# Reviewing an antibody Fv against UPF0102 protein C8P68_101154

The target was C8P68_101154, a UPF0102 protein from Bacteroidota. Its binding site comprised a helix and the neighbouring strands and loops.

Target sequence, possibly one domain of the protein: MPAHIELGKRGEQLARTHLEATGYEILDQNWTHAKAEIDIIAYKNGVIIFIEVKSRSYNYFGEPEDFVDRRKQRLLARAADEYIYLMNHQGEVRFDIVSVLFASDDSHKLKHIEDAFWPQPE

Starting Fv: VH: QVQLVQSGAEVKKPGSSVKVSCKASGGSFDFSIMHWVRQAPGQGLEYLGYIYVSLGVTNYNEKFKGRVTITADKSTSTAYMELSSLRSEDTAVYYCAREERWYRSGQLRYWGQGTMVTVSS VL: DVVMTQSPLSLPVTLGQPASISCRSSQSLVNPFGETLLYWFQQRPGQSPRRLIYKVSNRDSGVPDRFSGSGSGTDFTLKISRVEAEDVGVYYCMQSIQKLRTFGQGTKLEIK

Predicted starting complex, target first:
């Protein structure tokens, strides 16, 4: 299995473990609509939370851990909108990022960024 | 500030059609559900149906099935309700109302000013 | 269809006195997430309806705190602790548990 795929799978498992340990109920994982995938969908205190999981190695030099570009945000928003419709949810929603940084010794640091972005419409 | 502005009053003959517009400003039109409600003179509120703008999905009150068509134009942020085969009992004020799906549980939070449709020969 | 039944349909009240409006649904308004999808609207004479309360008990911004909502399951109540002249109008409950939204018949509040 390619190393970047393994890193992503490990990151999602760590994110799920964190969410469960901090009182979130997991509703779905890797939920797909119209070519967009929502990594984790969780629920807490009347709010549905759509979570983007970002897994990175210690030598990563790309974009900030809290960045989701505008095109990705719109895709996530459309997928989330379908989920809300299907589930008849009439409460609030939130978009989070869980960033997992892997050290060279395979240890990790996890950062949960609540309310990380609010998707803008076209 | 979210605001809904409806088209003006109409007088129609039985058997004709009417199309009422509702222009939205402010907020995220794409992520809204646009609802239509009517009120006959001296009567209560009657629900007609909705359009889920982002998905293009509509749902109609079966009482009006076949006579009501609800559409939206994202480019102008305008919803439309068309009622065909008009009868005198369709005389009413027609309201649009906006649900903001994502923010603060916006079920029918914002209402248009209403459009009086009078059906008479 | 979910039938919404209000009582009373006419409610004359003396200024400064409390008012209470009942709304009953023909089935539970609770969704799978435990949200109770019951809403209250006010329509003052000559005006469009205005949402007062969402999901049973949450007041909208700008709604005076003399308005409160309560209830569970199928039985709901809107209360006005001290009626003011500006409260005159018709009050409606609405359910959104079904795609077909339905309203109660309305309760006309008048100052006697």

The structures were predicted and the binding outcomes computed from them, so nothing here was measured. Numbering is sequential along each chain, with antibody residues marked VH or VL.

At the start, VH covered the target helix around Asp81 and Tyr85, while VL met the Asn88 to Gly91 loop and a hydrophobic patch beside it. Each trial mutated the best design so far, called the parent.

## Trial 1: VH Asp30 to phenylalanine

Phenylalanine went in place of VH Asp30, which rested against target Pro121. Predicted binding was essentially unchanged, and the parent stayed. The ring met the same proline, suggesting that this contact did not need an acid. Elsewhere, VL Phe33 lost touch with target Leu27.

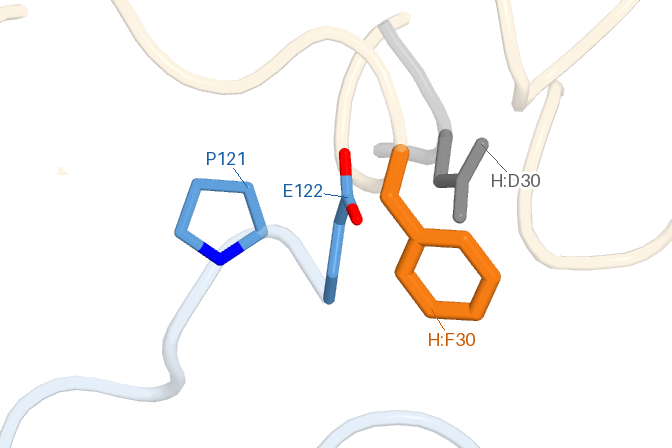
VH Asp30 to phenylalanine near target Pro121 and Glu122, with the old side chain gray, the new one orange and target residues blue. The close-ups each come from a single predicted structure, whose polar contacts are dashed; the description keeps to bonds found in a majority of the models.

## Trial 2: VH Asp30 to leucine, VH Ser54 to histidine, VL Phe33 to tyrosine

This trial put leucine in place of VH Asp30, beside target Pro121, and histidine in place of VH Ser54, which hydrogen-bonded to target Asp81. Tyrosine replaced VL Phe33, which lay on the target patch of Leu27, Tyr43, Ile48, Met87 and His89.

Together they were predicted to diminish binding and were dropped. No reliable pose emerged. A hydroxyl may have suited the greasy patch poorly, or histidine may have disrupted the serine's bond.

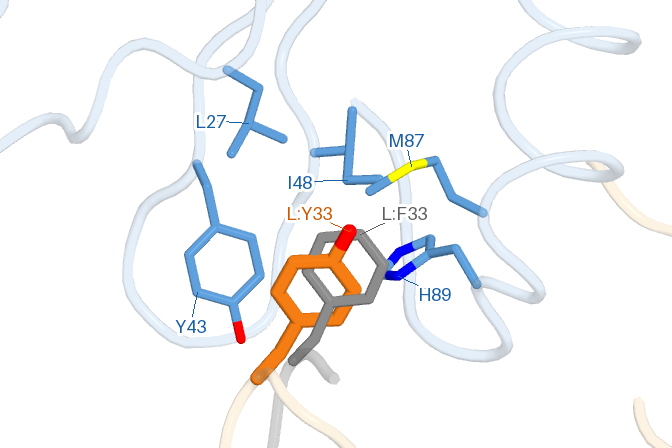
VL Phe33 to tyrosine among target Leu27, Tyr43, Ile48, Met87 and His89.

## Trial 3: VH Phe29 to serine, VH Gln107 to glycine, VL Ile97 to valine

Serine went in place of VH Phe29, which had no steady target contact, and glycine in place of VH Gln107, which touched target Gln90. Valine replaced VL Ile97, whose backbone bonded to target Asn88.

Predicted binding diminished, so the parent stood. The variant could not be placed confidently, though removing a possibly inward-facing ring and adding a glycine might have loosened the VH loops.

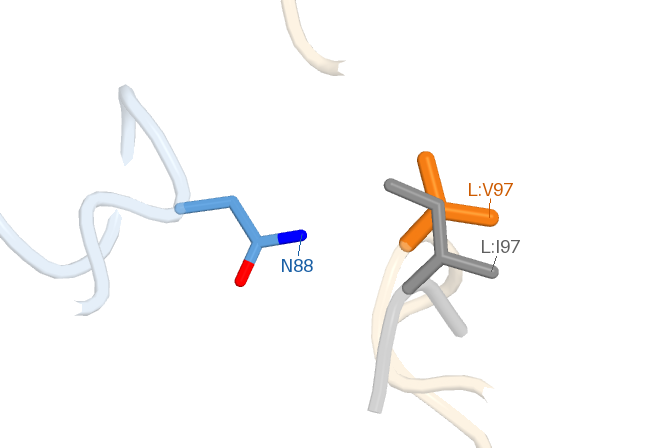
VL Ile97 to valine beside target Asn88.

## Trial 4: VH Tyr52 to glycine, Tyr103 to phenylalanine, Ser105 to isoleucine

Glycine went in place of VH Tyr52, which hydrogen-bonded to target Asp81 and lay against it and Tyr85. Phenylalanine replaced VH Tyr103 and isoleucine replaced VH Ser105, which grazed target Trp118 and Glu92 respectively.

The set was predicted to diminish binding and was discarded. Its pose was uncertain. Stripping a ring from the helix contact was a plausible cause, but that mutation was never isolated.

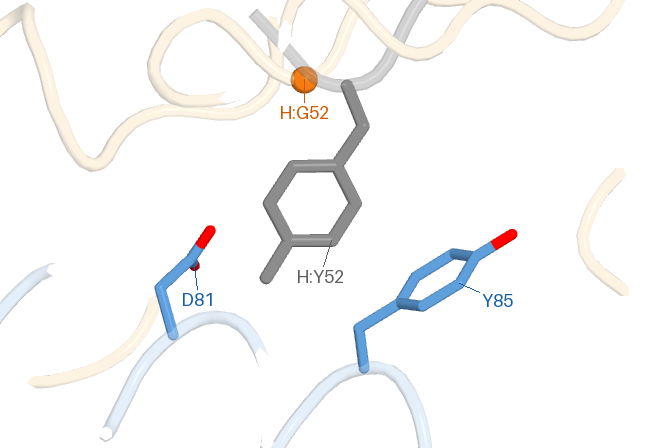
VH Tyr52 to glycine beside target Asp81 and Tyr85.

## Trial 5: VH Phe31 to tyrosine

VH Phe31 touched target Ala77, Asp81 and Pro121. Tyrosine in its place left predicted binding about the same and was not kept. The ring retained those partners, and its hydroxyl apparently added nothing useful. VL Glu35 meanwhile lost its bond to target His89.

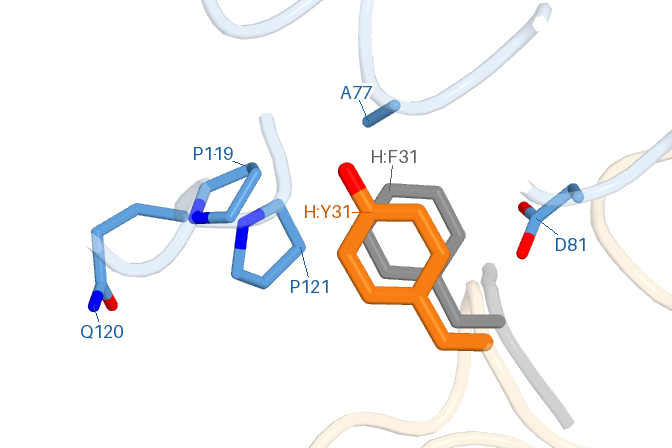
VH Phe31 to tyrosine near target Ala77, Asp81 and Pro121.

## Trial 6: VL Glu35 to glutamine

Glutamine went in place of VL Glu35, which hydrogen-bonded to target His89 and the backbone of Gln90 and Gly91. Predicted binding held level, and the parent remained. The amide kept the His89 and Gln90 bonds, suggesting that reach and hydrogen bonding mattered more than charge.

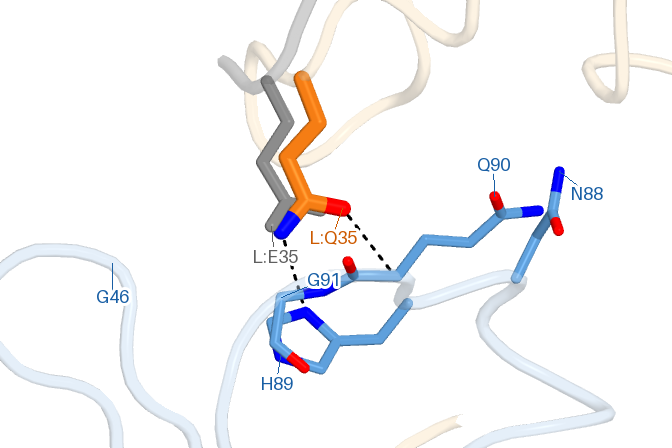
VL Glu35 to glutamine beside target His89, Gln90 and Gly91.

## Trial 7: VL Ser96 to arginine

VL Ser96 hydrogen-bonded to target Gln90 through both backbone and side chain. Arginine in its place was predicted to diminish binding sharply and was rejected. There was no dependable pose, but the long, charged side chain probably could not fit where a small hydroxyl had met the glutamine.

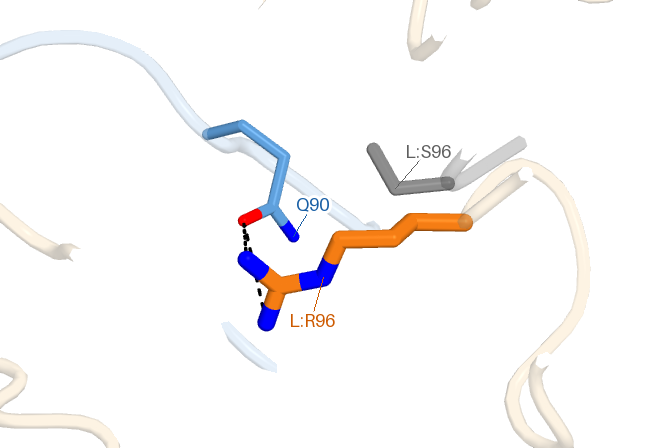
VL Ser96 to arginine beside target Gln90.

## Trial 8: VH Ser54 to asparagine, VH Trp102 to histidine, VL Leu37 to glutamine

Asparagine went in place of VH Ser54, a partner of target Asp81, and glutamine in place of VL Leu37, which touched target Gln90. Histidine replaced VH Trp102, which nestled among target Ala77, Ala80, Asp81, Val93, Phe95 and Trp118.

Modelled binding diminished greatly, and the parent stayed. No trustworthy pose resulted. The smaller, more polar histidine may have underfilled the tryptophan's largely hydrophobic site, although the other mutations could have contributed.

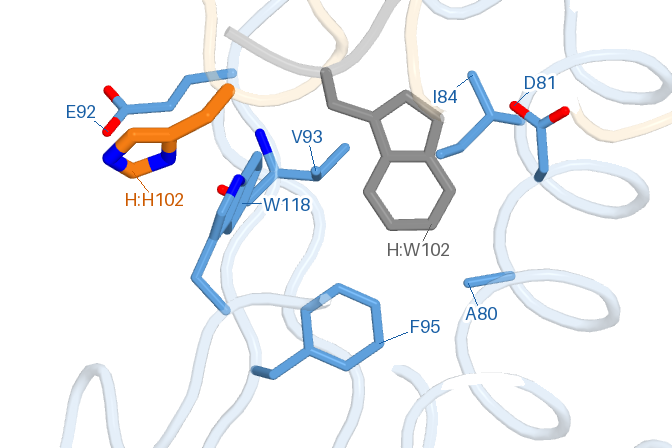
VH Trp102 to histidine among target Ala80, Asp81, Ile84, Val93, Phe95 and Trp118.

## Trial 9: VH Leu55 to arginine

Arginine went in place of VH Leu55, which lay against Glu82 and Tyr85 on the target helix. The mutation was predicted to boost binding, and this variant became the parent.

The arginine formed a salt bridge with Glu82, probably suiting that acidic surface better than leucine had. Nearby, VH Ile33 now touched target Tyr85 and VH Tyr50 hydrogen-bonded to it. VH Arg101 exchanged its bond to the target His89 backbone for a salt bridge with Asp81.

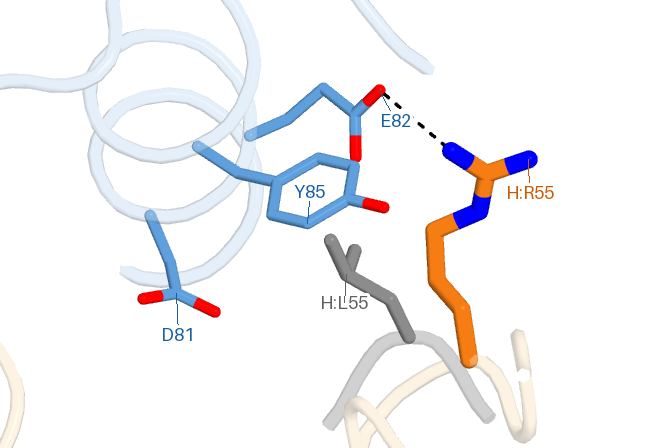
VH Leu55 to arginine beside target Asp81, Glu82 and Tyr85.

## Trial 10: VH Ile33 to tyrosine

Tyrosine went in place of VH Ile33, which sat against target Tyr85. Predicted binding diminished steeply, so isoleucine stayed. The complex could not be modelled with confidence, but a larger ring may have crowded the VH residues already gathered around Tyr85.

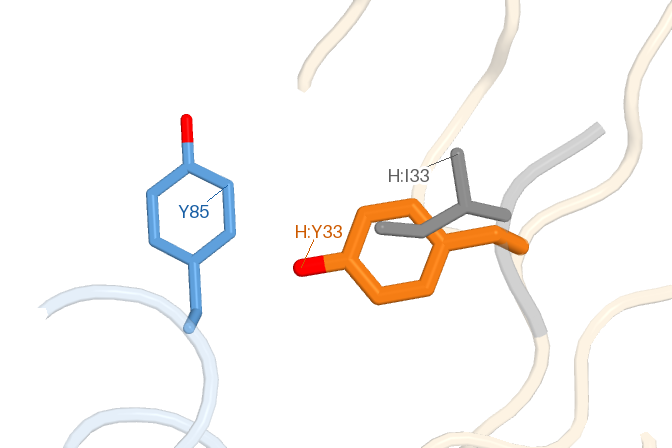
VH Ile33 to tyrosine beside target Tyr85.

## Trial 11: VH Ser28 to threonine

VH Ser28 only brushed target Pro121 in this parent. Threonine in its place made little difference to predicted binding and was not adopted. It sat more fully against the proline, and VH Arg101 gained a bond to the target Asp81 backbone, but these additions seemed to matter little.

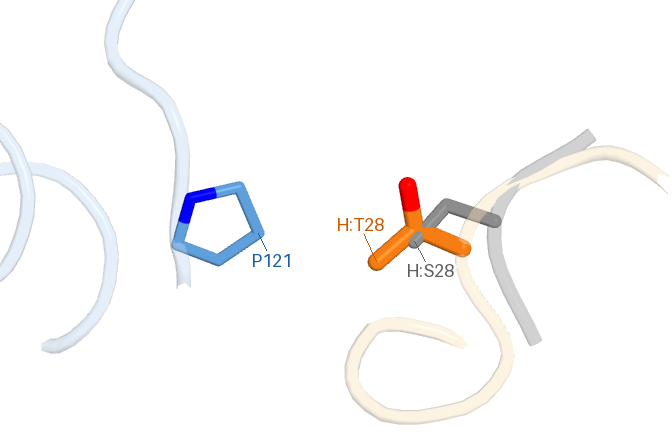
VH Ser28 to threonine beside target Pro121.

## Trial 12: VH Arg101 to methionine

Methionine went in place of VH Arg101, which formed a salt bridge with target Asp81, leaned on Ile84 and bonded to that residue's backbone. Computed binding was about equal, leaving the parent in place. Methionine lay against target Ile84 and Tyr85, so either the salt bridge contributed little or nonpolar contact made up for it.

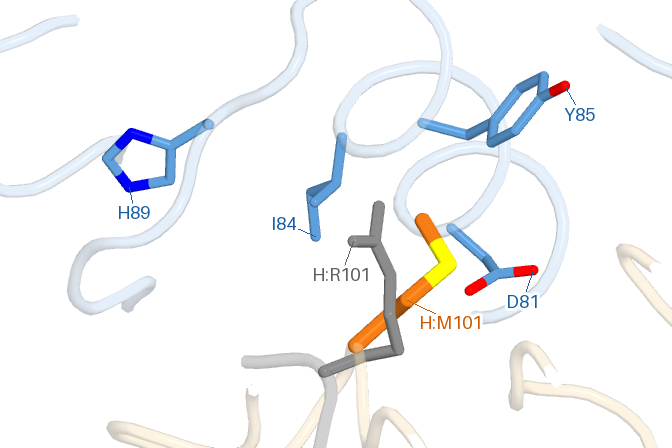
VH Arg101 to methionine near target Asp81, Ile84 and Tyr85.

## Trial 13: VH Arg101 to lysine, VL Phe33 to leucine, VL Tyr39 to asparagine

Lysine went in place of VH Arg101, the partner of target Asp81 and Ile84, and leucine in place of VL Phe33 on the hydrophobic patch. Asparagine replaced VL Tyr39, which hydrogen-bonded to target Gln90. The combination was predicted to boost binding and became the parent.

Lysine kept only the Ile84 packing, leucine covered the same patch without the earlier backbone bond to target Tyr43, and asparagine made no lasting contact. VH Arg104 gained a salt bridge with target Asp115 and contact with Trp118. VH Arg55 settled against target Tyr85 as VH Ile33 and Tyr50 left it. This rearrangement may explain the gain, which could not be credited to any single mutation.

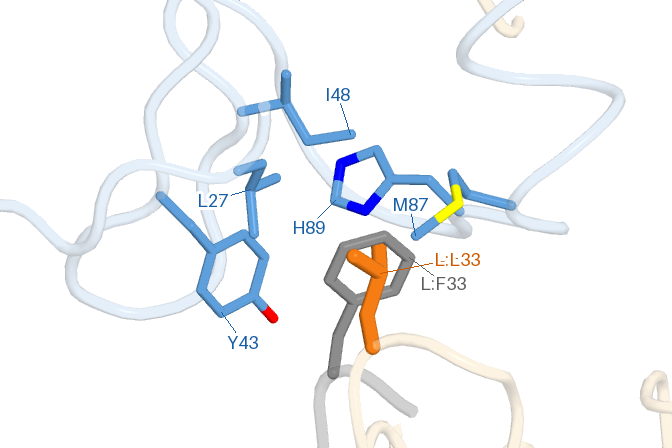
VL Phe33 to leucine among target Leu27, Tyr43, Ile48, Met87 and His89.

## Trial 14: VL Glu35 to threonine

VL Glu35 now lay against target Tyr43 and hydrogen-bonded to it, His89 and the Gln90 backbone. With threonine in its place, predicted binding diminished greatly, and glutamate was retained. The pose was unreliable. Since glutamine had been tolerated earlier, threonine's short, branched shape was a likelier cause than the lost charge.

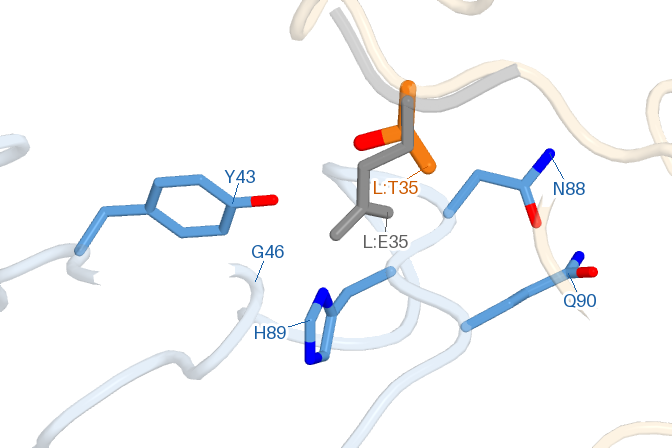
VL Glu35 to threonine, laid onto the parent's pose, near target Tyr43, His89 and Gln90.

## Trial 15: VH Asp30 to leucine, VH Arg104 to lysine, VL Glu35 to glutamine

Leucine went in place of VH Asp30, which grazed target Glu122, and lysine in place of VH Arg104, which engaged target Asp115 and Trp118. Glutamine replaced VL Glu35, the partner of target Tyr43, His89 and Gln90. The trio was predicted to diminish binding and was set aside.

Leucine brushed target Pro121, and lysine kept the arginine's contacts. Glutamine preserved the hydrogen bonds but not the packing against Tyr43, while VL Lys55 gained a bond to the target Gln90 backbone. These small shifts did not clearly explain the loss.

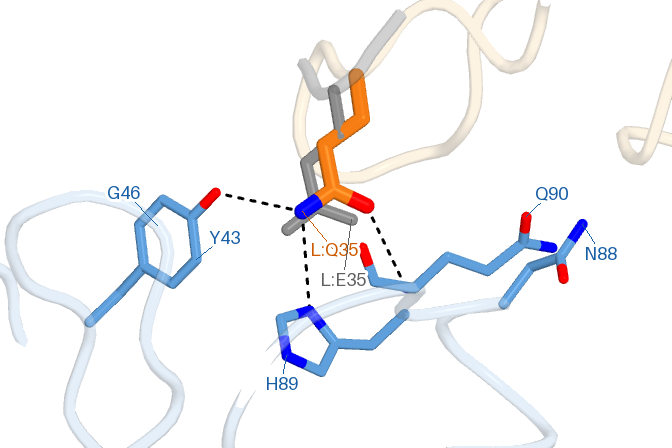
VL Glu35 to glutamine near target Tyr43, His89 and Gln90.

## Trial 16: VH Tyr52 to phenylalanine

Phenylalanine went in place of VH Tyr52, which bonded to target Asp81 and rested on it and Tyr85. Predicted binding scarcely moved, and the parent stood. The ring kept only Tyr85, while VH Arg55 gained a salt bridge with Asp81, perhaps compensating for the missing hydroxyl. VH Arg104 switched its salt bridge from target Asp115 to Glu92.

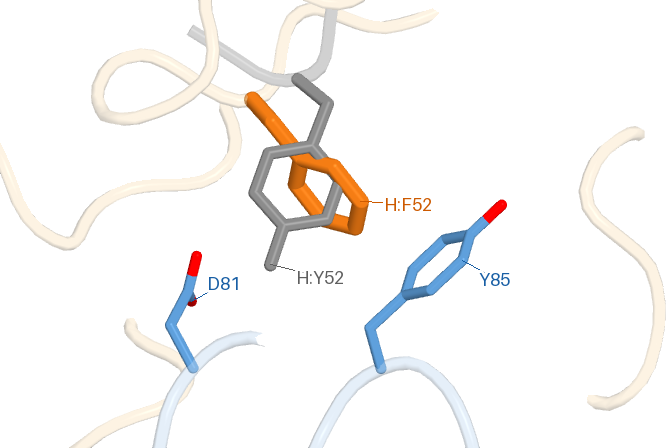
VH Tyr52 to phenylalanine beside target Asp81 and Tyr85.

## Trial 17: VH Asp30 to lysine, VL Asn31 to isoleucine, VL Glu35 to threonine

Lysine went in place of VH Asp30, near target Glu122, and isoleucine in place of VL Asn31, which bonded to the target Asn88 backbone. Threonine replaced VL Glu35, which held target Tyr43, His89 and Gln90.

These mutations were predicted to diminish binding severely and were dropped. No convincing pose was found. Threonine alone had caused a large loss and may have sufficed here, leaving the other effects unknown.

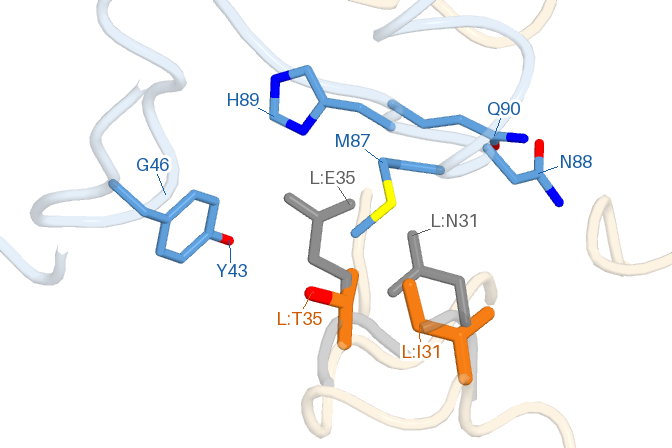
VL Glu35 to threonine and VL Asn31 to isoleucine, laid onto the parent's pose, near target Tyr43, Asn88, His89 and Gln90.

## The resulting design

The best design came from trial 13. It carried arginine in place of VH Leu55, lysine in place of VH Arg101, leucine in place of VL Phe33 and asparagine in place of VL Tyr39. Together these were predicted to boost binding greatly over the start, with moderate confidence in the modelled interface.

Final Fv: VH: QVQLVQSGAEVKKPGSSVKVSCKASGGSFDFSIMHWVRQAPGQGLEYLGYIYVSRGVTNYNEKFKGRVTITADKSTSTAYMELSSLRSEDTAVYYCAREEKWYRSGQLRYWGQGTMVTVSS VL: DVVMTQSPLSLPVTLGQPASISCRSSQSLVNPLGETLLNWFQQRPGQSPRRLIYKVSNRDSGVPDRFSGSGSGTDFTLKISRVEAEDVGVYYCMQSIQKLRTFGQGTKLEIK

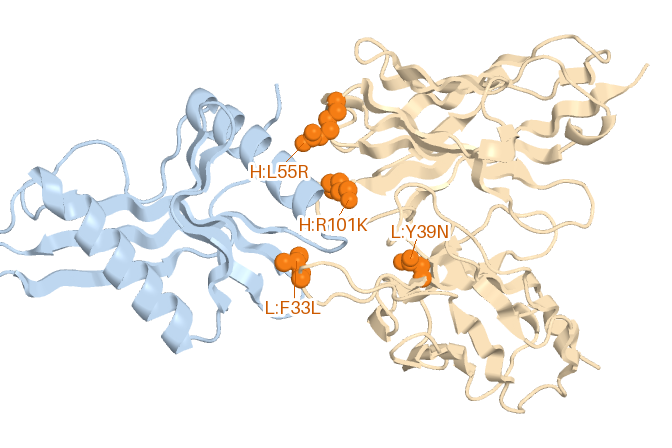
The whole final complex, with the target pale blue, the binder pale orange and side chains that differ from the start as orange spheres.

## What the predictions favored

Along the target helix, the predictions favored arginine at VH 55 opposite Glu82, the only mutation to boost predicted binding alone. They also supported a ring at VH 52 against target Tyr85, with the hydroxyl optional, and a long side chain at VH 101 against target Ile84, charged or not. VH 31 accepted phenylalanine or tyrosine. VH Trp102 lay between the helix and target Phe95, and VH Arg104 reached target Asp115 and Trp118. Both appeared worth keeping, though neither was mutated alone.

On the VL side, the favored design placed a nonpolar leucine at position 33 on the patch around target Ile48 and Met87. The target's Asn88 to Gln90 stretch appeared to need well-placed hydrogen bonds, from VL Asn31, a long polar side chain at VL 35 and the small VL Ser96.

The clearest things to avoid were arginine at VL 96, tyrosine at VH 33 and threonine at VL 35, each of which greatly diminished predicted binding by itself. Larger side chains at VH 28 and 30, on the rim near target Pro121, brought no predicted benefit.